The target was a DUF2513 domain-containing protein from Bacillus.

Target sequence: MELKHDCIRDLLLALEKNLGLYRALKKSEILEMESLKKYSLEDIVYTISKLKEAGYIKAKFYLGGEFLVSEITYDGHQFLDNVRDPEVWAMTKTSASKVGGASLNILKEIALTYVKQKLGLS

Starting nanobody, numbered sequentially along the chain: EVQLVESGGGVVQPGGSLRLSCAASGSTDNVSVMAWYRQAPGKQRELVALIFGSGNTDSADSVKGRFTISRVNAKDTVYLQMNSLRPEDTALYYCYMRKYYESYSVDYWGQGTLVTVSS

Predicted complex (target, then binder):
Amino acid sequence: MELKHDCIRDLLLALEKNLGLYRALKKSEILEMESLKKYSLEDIVYTISKLKEAGYIKAKFYLGGEFLVSEITYDGHQFLDNVRDPEVWAMTKTSASKVGGASLNILKEIALTYVKQKLGLS
Amino acid sequence: EVQLVESGGGVVQPGGSLRLSCAASGSTDNVSVMAWYRQAPGKQRELVALIFGSGNTDSADSVKGRFTISRVNAKDTVYLQMNSLRPEDTALYYCYMRKYYESYSVDYWGQGTLVTVSS
């Protein structure tokens, strides 16, 4: 099962827009989001599973294939801060492809490097 | 189109405090970061503090513990609280905003507000 990089970013952006302090999102709500309709159910479930495993989101999976996403974590917000910028994201994907694809950790490190360079962080 | 208007600069004695504000006019959708930069005469412009769209902040080592960036979420107005000011903080302070679009980003700069720290 391949982790689709654009699905990671698109999913986090959609969650940021639609999650509230006391408002979780269930499977049907996530699947109805216009920005996510280009992805299969399998891609979305896999991406949610990997984001949960990495500690970027809080999510629960239930019997019968239902799931609930309740929040983006502190680490998830930091990742999104770096990759939301499309110029940073394009450079991140290009660099990730040169190392034979990338885990979430590698994407994070590449994106952070570009952000630091652009903004003048040390 | 976005315009950034800084205010709150002035003359202050060493050890004093100032609060800079930056009000954005126009569309403030899709902001990836807002920040304060400064430029002293004869020096390169340097990052002072930033705040990401998430609300996460960072600042330059030279001002850590003394300067705090904050944001009013409802208005996309950004503040820089400057405490324990030193003569080396004398500079023109610029508000900065980066907005992202589908495939590119745009940088916006304010005109700057002067901070002078002298006895």

All structures and effects on binding described here were computed, and none was measured.

Round 1 introduced G53->E + Y100->W + Y104->L + S105->F, and predicted binding deteriorated sharply relative to the starting design. No reliable pose emerged, so only the original contacts offered clues. In the binder's CDR3, Y100 had rested against target R84 and P86, while S105 had hydrogen-bonded to target D85 and, through its backbone, to E87. Phenylalanine cannot replace a serine's side-chain hydrogen bond, and glutamate at CDR2 position 53 would have put a negative charge near target D81. Either could have contributed, as could the bulkier tryptophan. The starting design remained the parent.

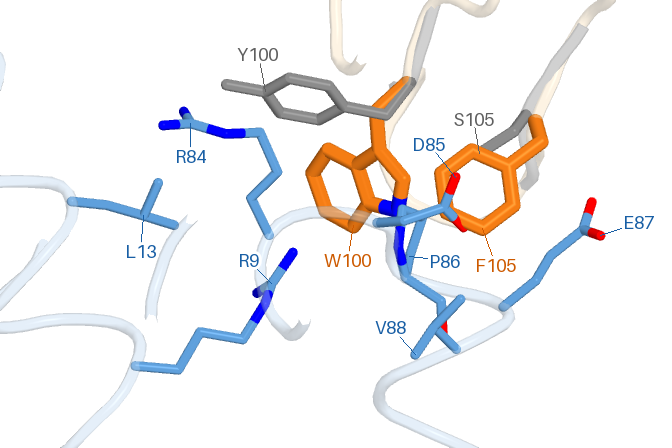
S105->F and Y100->W laid onto the parent's pose near target R84, D85, P86 and E87, with old side chains in gray, new ones in orange and target residues in blue. Dashes in these pictures mark polar contacts in a single prediction; the text goes by what most predictions agree on, which may be fewer bonds.

With N30->G + M34->R + Y100->S + E102->S in round 2, binding was likely to be poorer than the parent's. The CDR1 positions 30 and 34 made no lasting contact before or after. Binder S100 still touched target R84 and gained a hydrogen bond to D85, but gave up the tyrosine's packing on P86. The backbone of binder S102 bonded to target R9, and binder N56 to target Y74. Meanwhile, binder R98 stopped packing on target K118, and binder S105 lost its bond to E87. The added hydrogen bonds apparently did not make up for these losses, and the parent was kept.

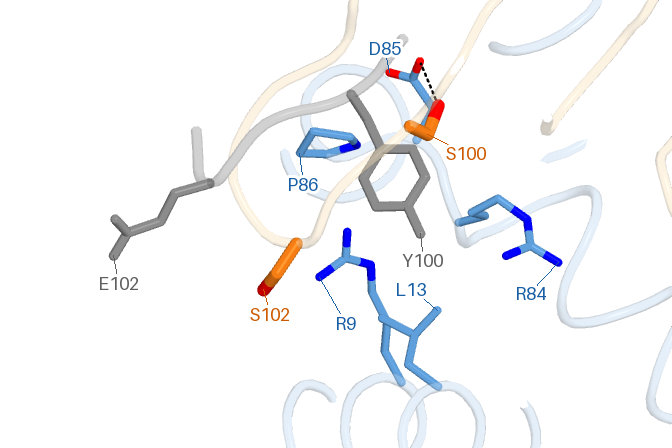
Y100->S and E102->S beside target R9, R84, D85 and P86.

Following S54->G + Y101->F + S105->L in round 3, predicted affinity decreased steeply, and the binder could not be placed with confidence. In the parent, CDR2 residue S54 had packed on target H77 and hydrogen-bonded to target D81 through both backbone and side chain. Binder Y101 had only grazed target P86. Replacing S54 and S105 removed the hydroxyls serving target D81 and D85, a plausible cost because a partly buried carboxylate needs polar partners. Nothing was carried forward.

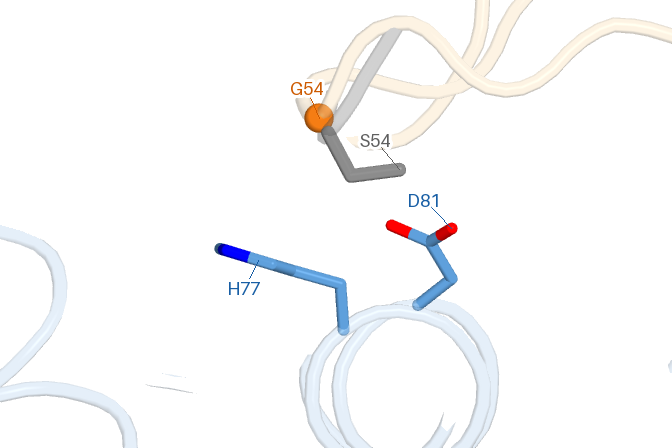
S54->G laid onto the parent's pose, next to target H77 and D81.

In round 4, V31->T + L50->F + Y100->F probably left the binder holding the target more tightly. Binder F50, in CDR2, packed on target L119 and L121 as the leucine had, but offered them a broader hydrophobic face. Binder F100 kept the contact with target R84 and exchanged P86 for D85, while T31 in CDR1 only brushed R84, like the valine before it.

Elsewhere, the binder's framework L47 reached target L119, and its D58 formed a salt bridge with target K116. Binder S32 left target R84, and the bonds to target D81 from binder N56 and the S54 backbone disappeared. A better fit around the target's leucines may have outweighed those losses, although no single mutation could be credited. This variant became the parent.

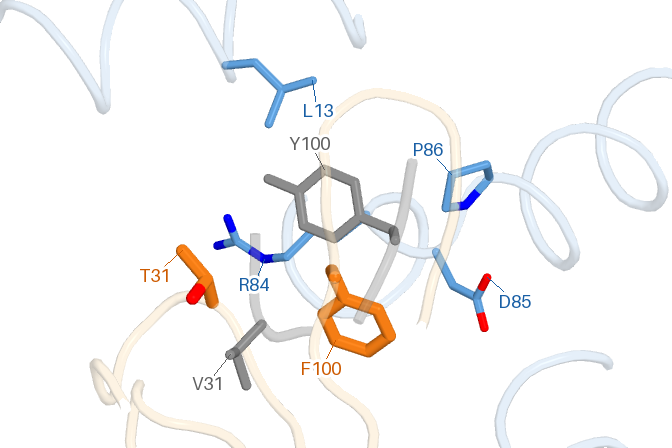
Y100->F and V31->T near target R84, D85 and P86.

Round 5 tested N30->Q + F50->S + S59->G + F100->Y, and modelled binding deteriorated greatly, leaving no trustworthy pose. Binder N30 and S59 had been at the fringe of the interface, whereas F50 had covered target L119 and L121 and F100 had lain against R84 and D85. Tyrosine at 100 had been compatible with a pose in the starting design, so suspicion fell more on serine at 50, which is too small and polar to cover two leucines. The parent stayed.

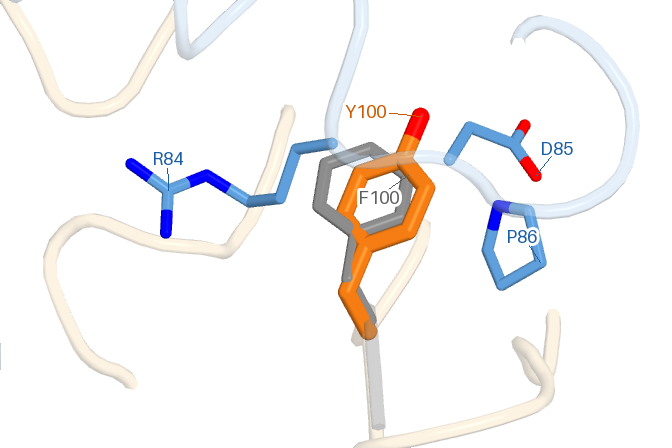
F100->Y laid onto the parent's pose, beside target R84, D85 and P86.

When F50->L + F100->S was made in round 6, binding was expected to be much poorer. Binder L50 still reached target L119 and L121, but the salt bridge between binder D58 and target K116 was lost. Binder S100 traded packing on target R84 and D85 for a hydrogen bond to D85. As in round 2, that bond seemed a poor substitute for a ring, though here two aromatic side chains had gone together. The parent was retained.

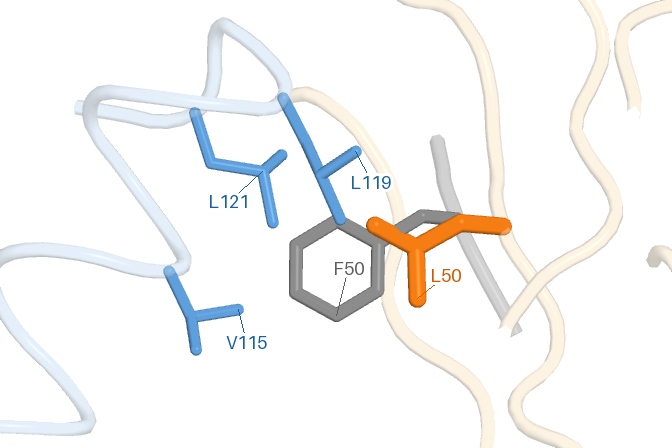
F50->L beside target V115, L119 and L121.

Predicted affinity after Y96->W + Y101->I + E102->K + Y104->L, in round 7, decreased markedly, and no dependable pose was found. These CDR3 residues had hardly met the target: Y96 lay near its L119, Y101 and Y104 near P86, and E102 near R9 and P86. Such faint contacts did not explain the result. The mutations may have disturbed the shape of the loop, and they were discarded.

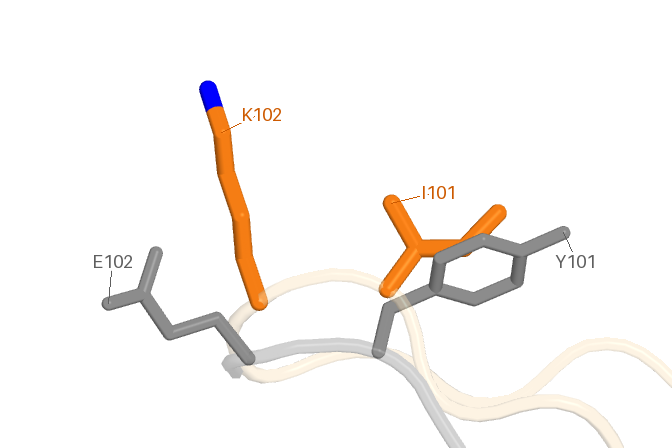
E102->K and Y101->I, with no target residue close enough to be drawn.

Round 8's N56->Q + F100->L + S103->R probably left the binder attached less tightly. In CDR2, Q56 hydrogen-bonded to target N82, where N56 had packed on Q78. Binder L100 touched the same target residues as phenylalanine, R84 and D85, and R103 lost the serine's slight contact with target P86. Binder F50 gained packing on target K116, while binder S105 lost its bond to D85. These exchanges gave no clear cause, though leucine may have covered R84 less well than a flat ring. The parent was unchanged.

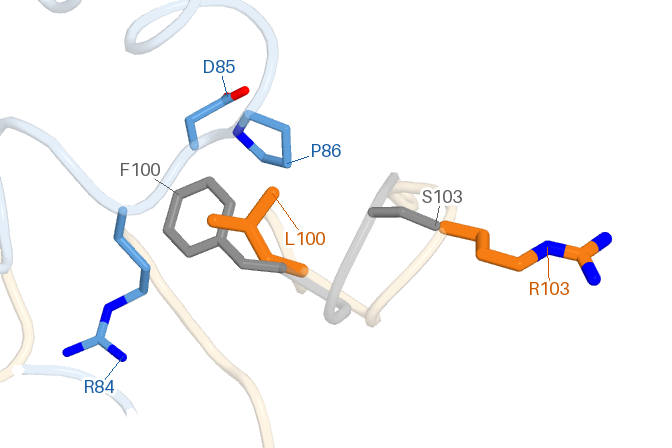
F100->L and S103->R near target R84, D85 and P86.

Round 9 brought G53->P + N56->R into CDR2, and predicted binding improved on the parent. Binder R56 kept the packing on target Q78 and added hydrogen bonds to the Q78 backbone and to N82, along with a salt bridge to D81. Arginine's reach and multiple hydrogen-bond donors appeared well suited to this polar stretch of helix.

Binder P53 only skimmed target D81 and R84, but proline restricts the backbone and may have steadied the loop. In keeping with that idea, binder F52 gained packing on target L112 and S54 on H77. Binder T31 also settled against target R84. The bond from binder S105 to target D85 was lost again, which suggested that it was dispensable. Both mutations passed into the new parent.

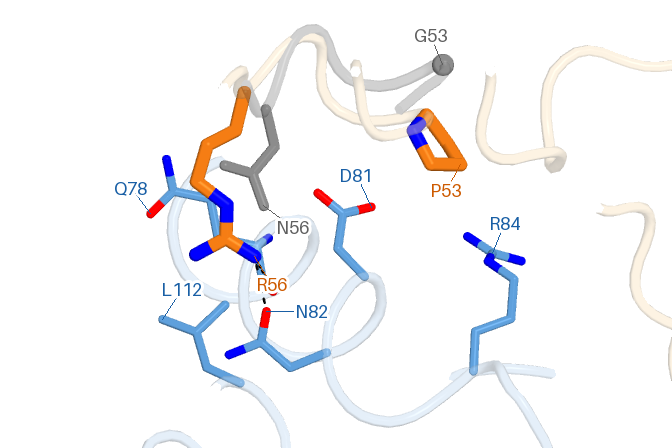
N56->R and G53->P among target Q78, D81, N82, R84 and L112.

With S54->E + R98->L + S103->D + D107->S in round 10, binding was likely to be better than the parent's. Binder E54 packed along target Y74, H77, Q78 and D81, covering more of the helix than serine had. It kept a backbone hydrogen bond to D81 but lost the side-chain one, and brought a like charge close to that aspartate. In CDR3, L98 gave up the arginine's salt bridges to target D85 and E87, yet still packed on K118 without placing a positive charge beside it. Binder D103 barely met the target, and S107 had no lasting contact.

Binder S105 now hydrogen-bonded to target K118, P53 packed on D81, and F50 shifted from L121 to K116. Binder V33 left target L119, and R56 lost its salt bridge to D81. Wider packing and less repulsion at K118 may together have outweighed the lost ion pairs. All four mutations were adopted into the parent.

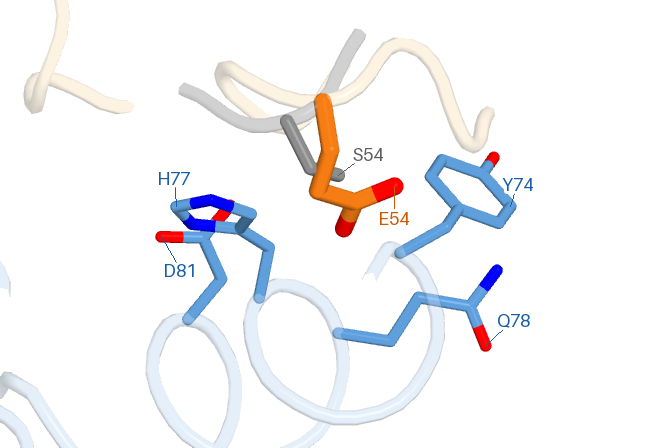
S54->E alongside target Y74, H77, Q78 and D81.

Following F50->L + S59->V in round 11, computed affinity decreased sharply and the binder took up a different pose. Binder F50 had packed on target K116 and L119, but L50 lay against target I106 instead. Binder V59 lost the serine's faint contact with target L121. The ring may have helped to hold the original orientation, although the added valine could also have upset it. The parent was kept.

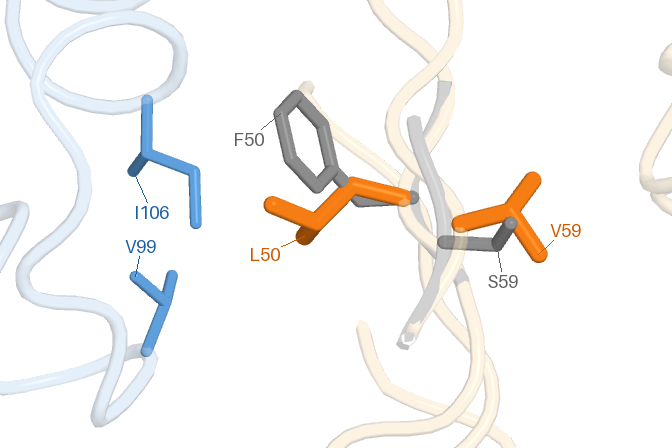
F50->L and S59->V, with the old binder laid onto the new pose near target V99 and I106.

In round 12, T31->V + F50->L probably left the binder holding the target far less tightly. Binder V31 packed on target R84 just as threonine had, whereas L50 kept target L119 but no longer reached K116. The nearby binder F52 lost its packing on target D81 and L112, and only binder Y96 gained a contact, with L119. This pattern pointed toward position 50, whose ring may have helped to seat its neighbours. Neither reversion was carried forward.

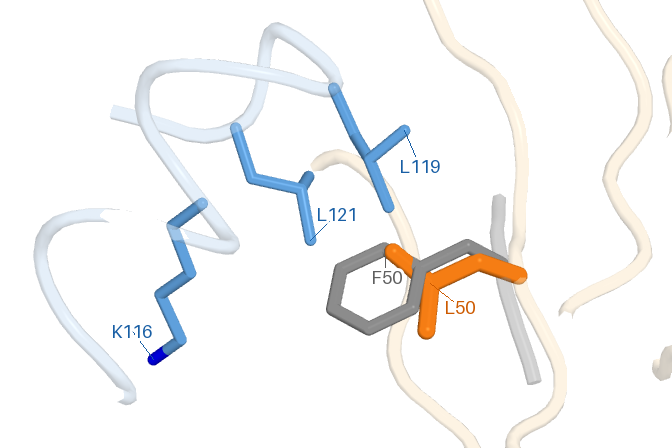
F50->L near target K116, L119 and L121.

Round 13 applied P53->S + S59->T + Y96->E, and predicted binding deteriorated severely, with no convincing pose. Binder P53 had packed on target D81, while S59 and Y96 had only brushed target L121 and L119, respectively. Serine could have loosened CDR2, and glutamate would have put a charge near a hydrophobic patch, but these possibilities could not be separated. The parent stood.

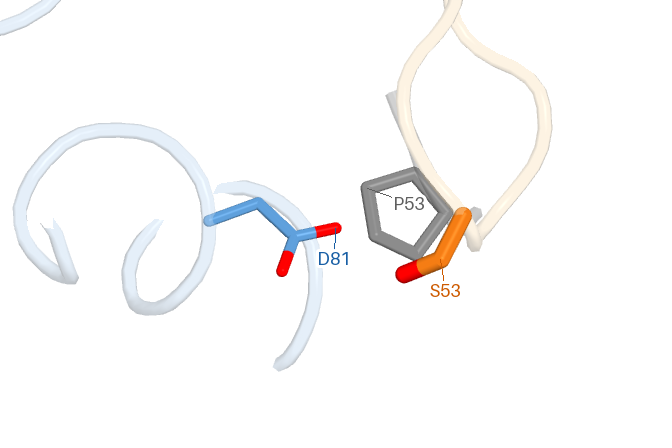
P53->S laid onto the parent's pose, next to target D81.

When F50->L + P53->G + R56->N restored three starting residues in round 14, binding was expected to be far poorer. Binder L50 touched target L119 and L121 but not K116, and G53 barely reached D81. Binder N56 only grazed target Y74 and Q78, without the arginine's hydrogen bonds. Unmutated neighbours suffered too: binder F52 left target L112, and E54 lost its packing on Q78 and its backbone bond to D81. The CDR2 residues thus seemed to support one another, and the parent was retained.

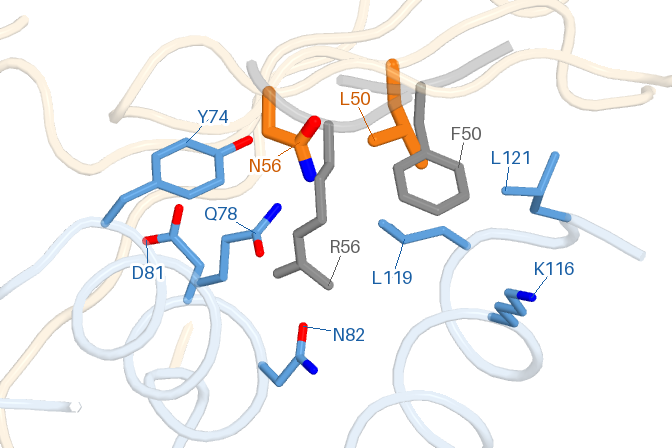
R56->N and F50->L with target Q78, D81, N82, K116, L119 and L121.

Modelled affinity after P53->R + R56->S, in round 15, decreased greatly. Binder R53 hardly touched target D81 and formed no salt bridge, despite its opposite charge. Binder S56 hydrogen-bonded to target Q78 but lost the packing there and the bond to N82, and a new contact between binder Y96 and target L119 did not compensate. Arginine's value apparently depended on where it sat, and the loss of proline may have added to the cost. The parent stayed.

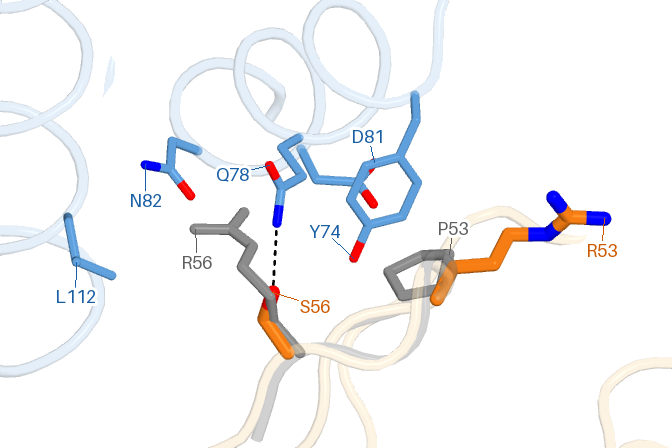
R56->S and P53->R near target Y74, Q78, D81 and N82.

The best design overall was the round 10 variant, which carried V31->T + L50->F + G53->P + S54->E + N56->R + R98->L + Y100->F + S103->D + D107->S. It was predicted to bind far better than the starting nanobody, and its interface was modelled with confidence.

Final sequence: EVQLVESGGGVVQPGGSLRLSCAASGSTDNTSVMAWYRQAPGKQRELVAFIFPEGRTDSADSVKGRFTISRVNAKDTVYLQMNSLRPEDTALYYCYMLKFYEDYSVSYWGQGTLVTVSS

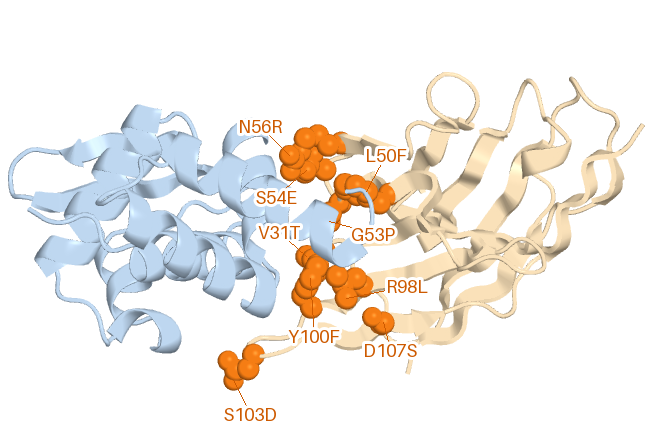
The whole final complex, with the target in pale blue, the binder in pale orange and side chains that differ from the start as orange spheres.

Taken together, the predictions favored a binder that covered the target's surface from L112 to L121 with hydrophobic side chains. Binder F50 and F52 supplied the rings, supported by L47, a hydrogen bond from framework Y37 to the target's L119 backbone, and a salt bridge from D58 to target K116. Along the target helix from Y74 to N82, they favored a rigid proline at binder position 53, a long side chain such as glutamate at 54, and arginine at 56 to bond with Q78 and N82. Around target R84 and D85, they favored phenylalanine at binder position 100, with T31 alongside. At target K118, an uncharged L98 and a hydrogen-bonding S105 fitted well.

The predictions disfavored variants that shrank binder position 50, replaced P53, shortened R56, exchanged F100 or put a large hydrophobic residue at 105. Changing several CDR3 aromatics at once also fared badly, even though they scarcely touched the target. Because mutations were always made in groups, these preferences were inferences from recurring patterns, and the best supported was for phenylalanine at position 50.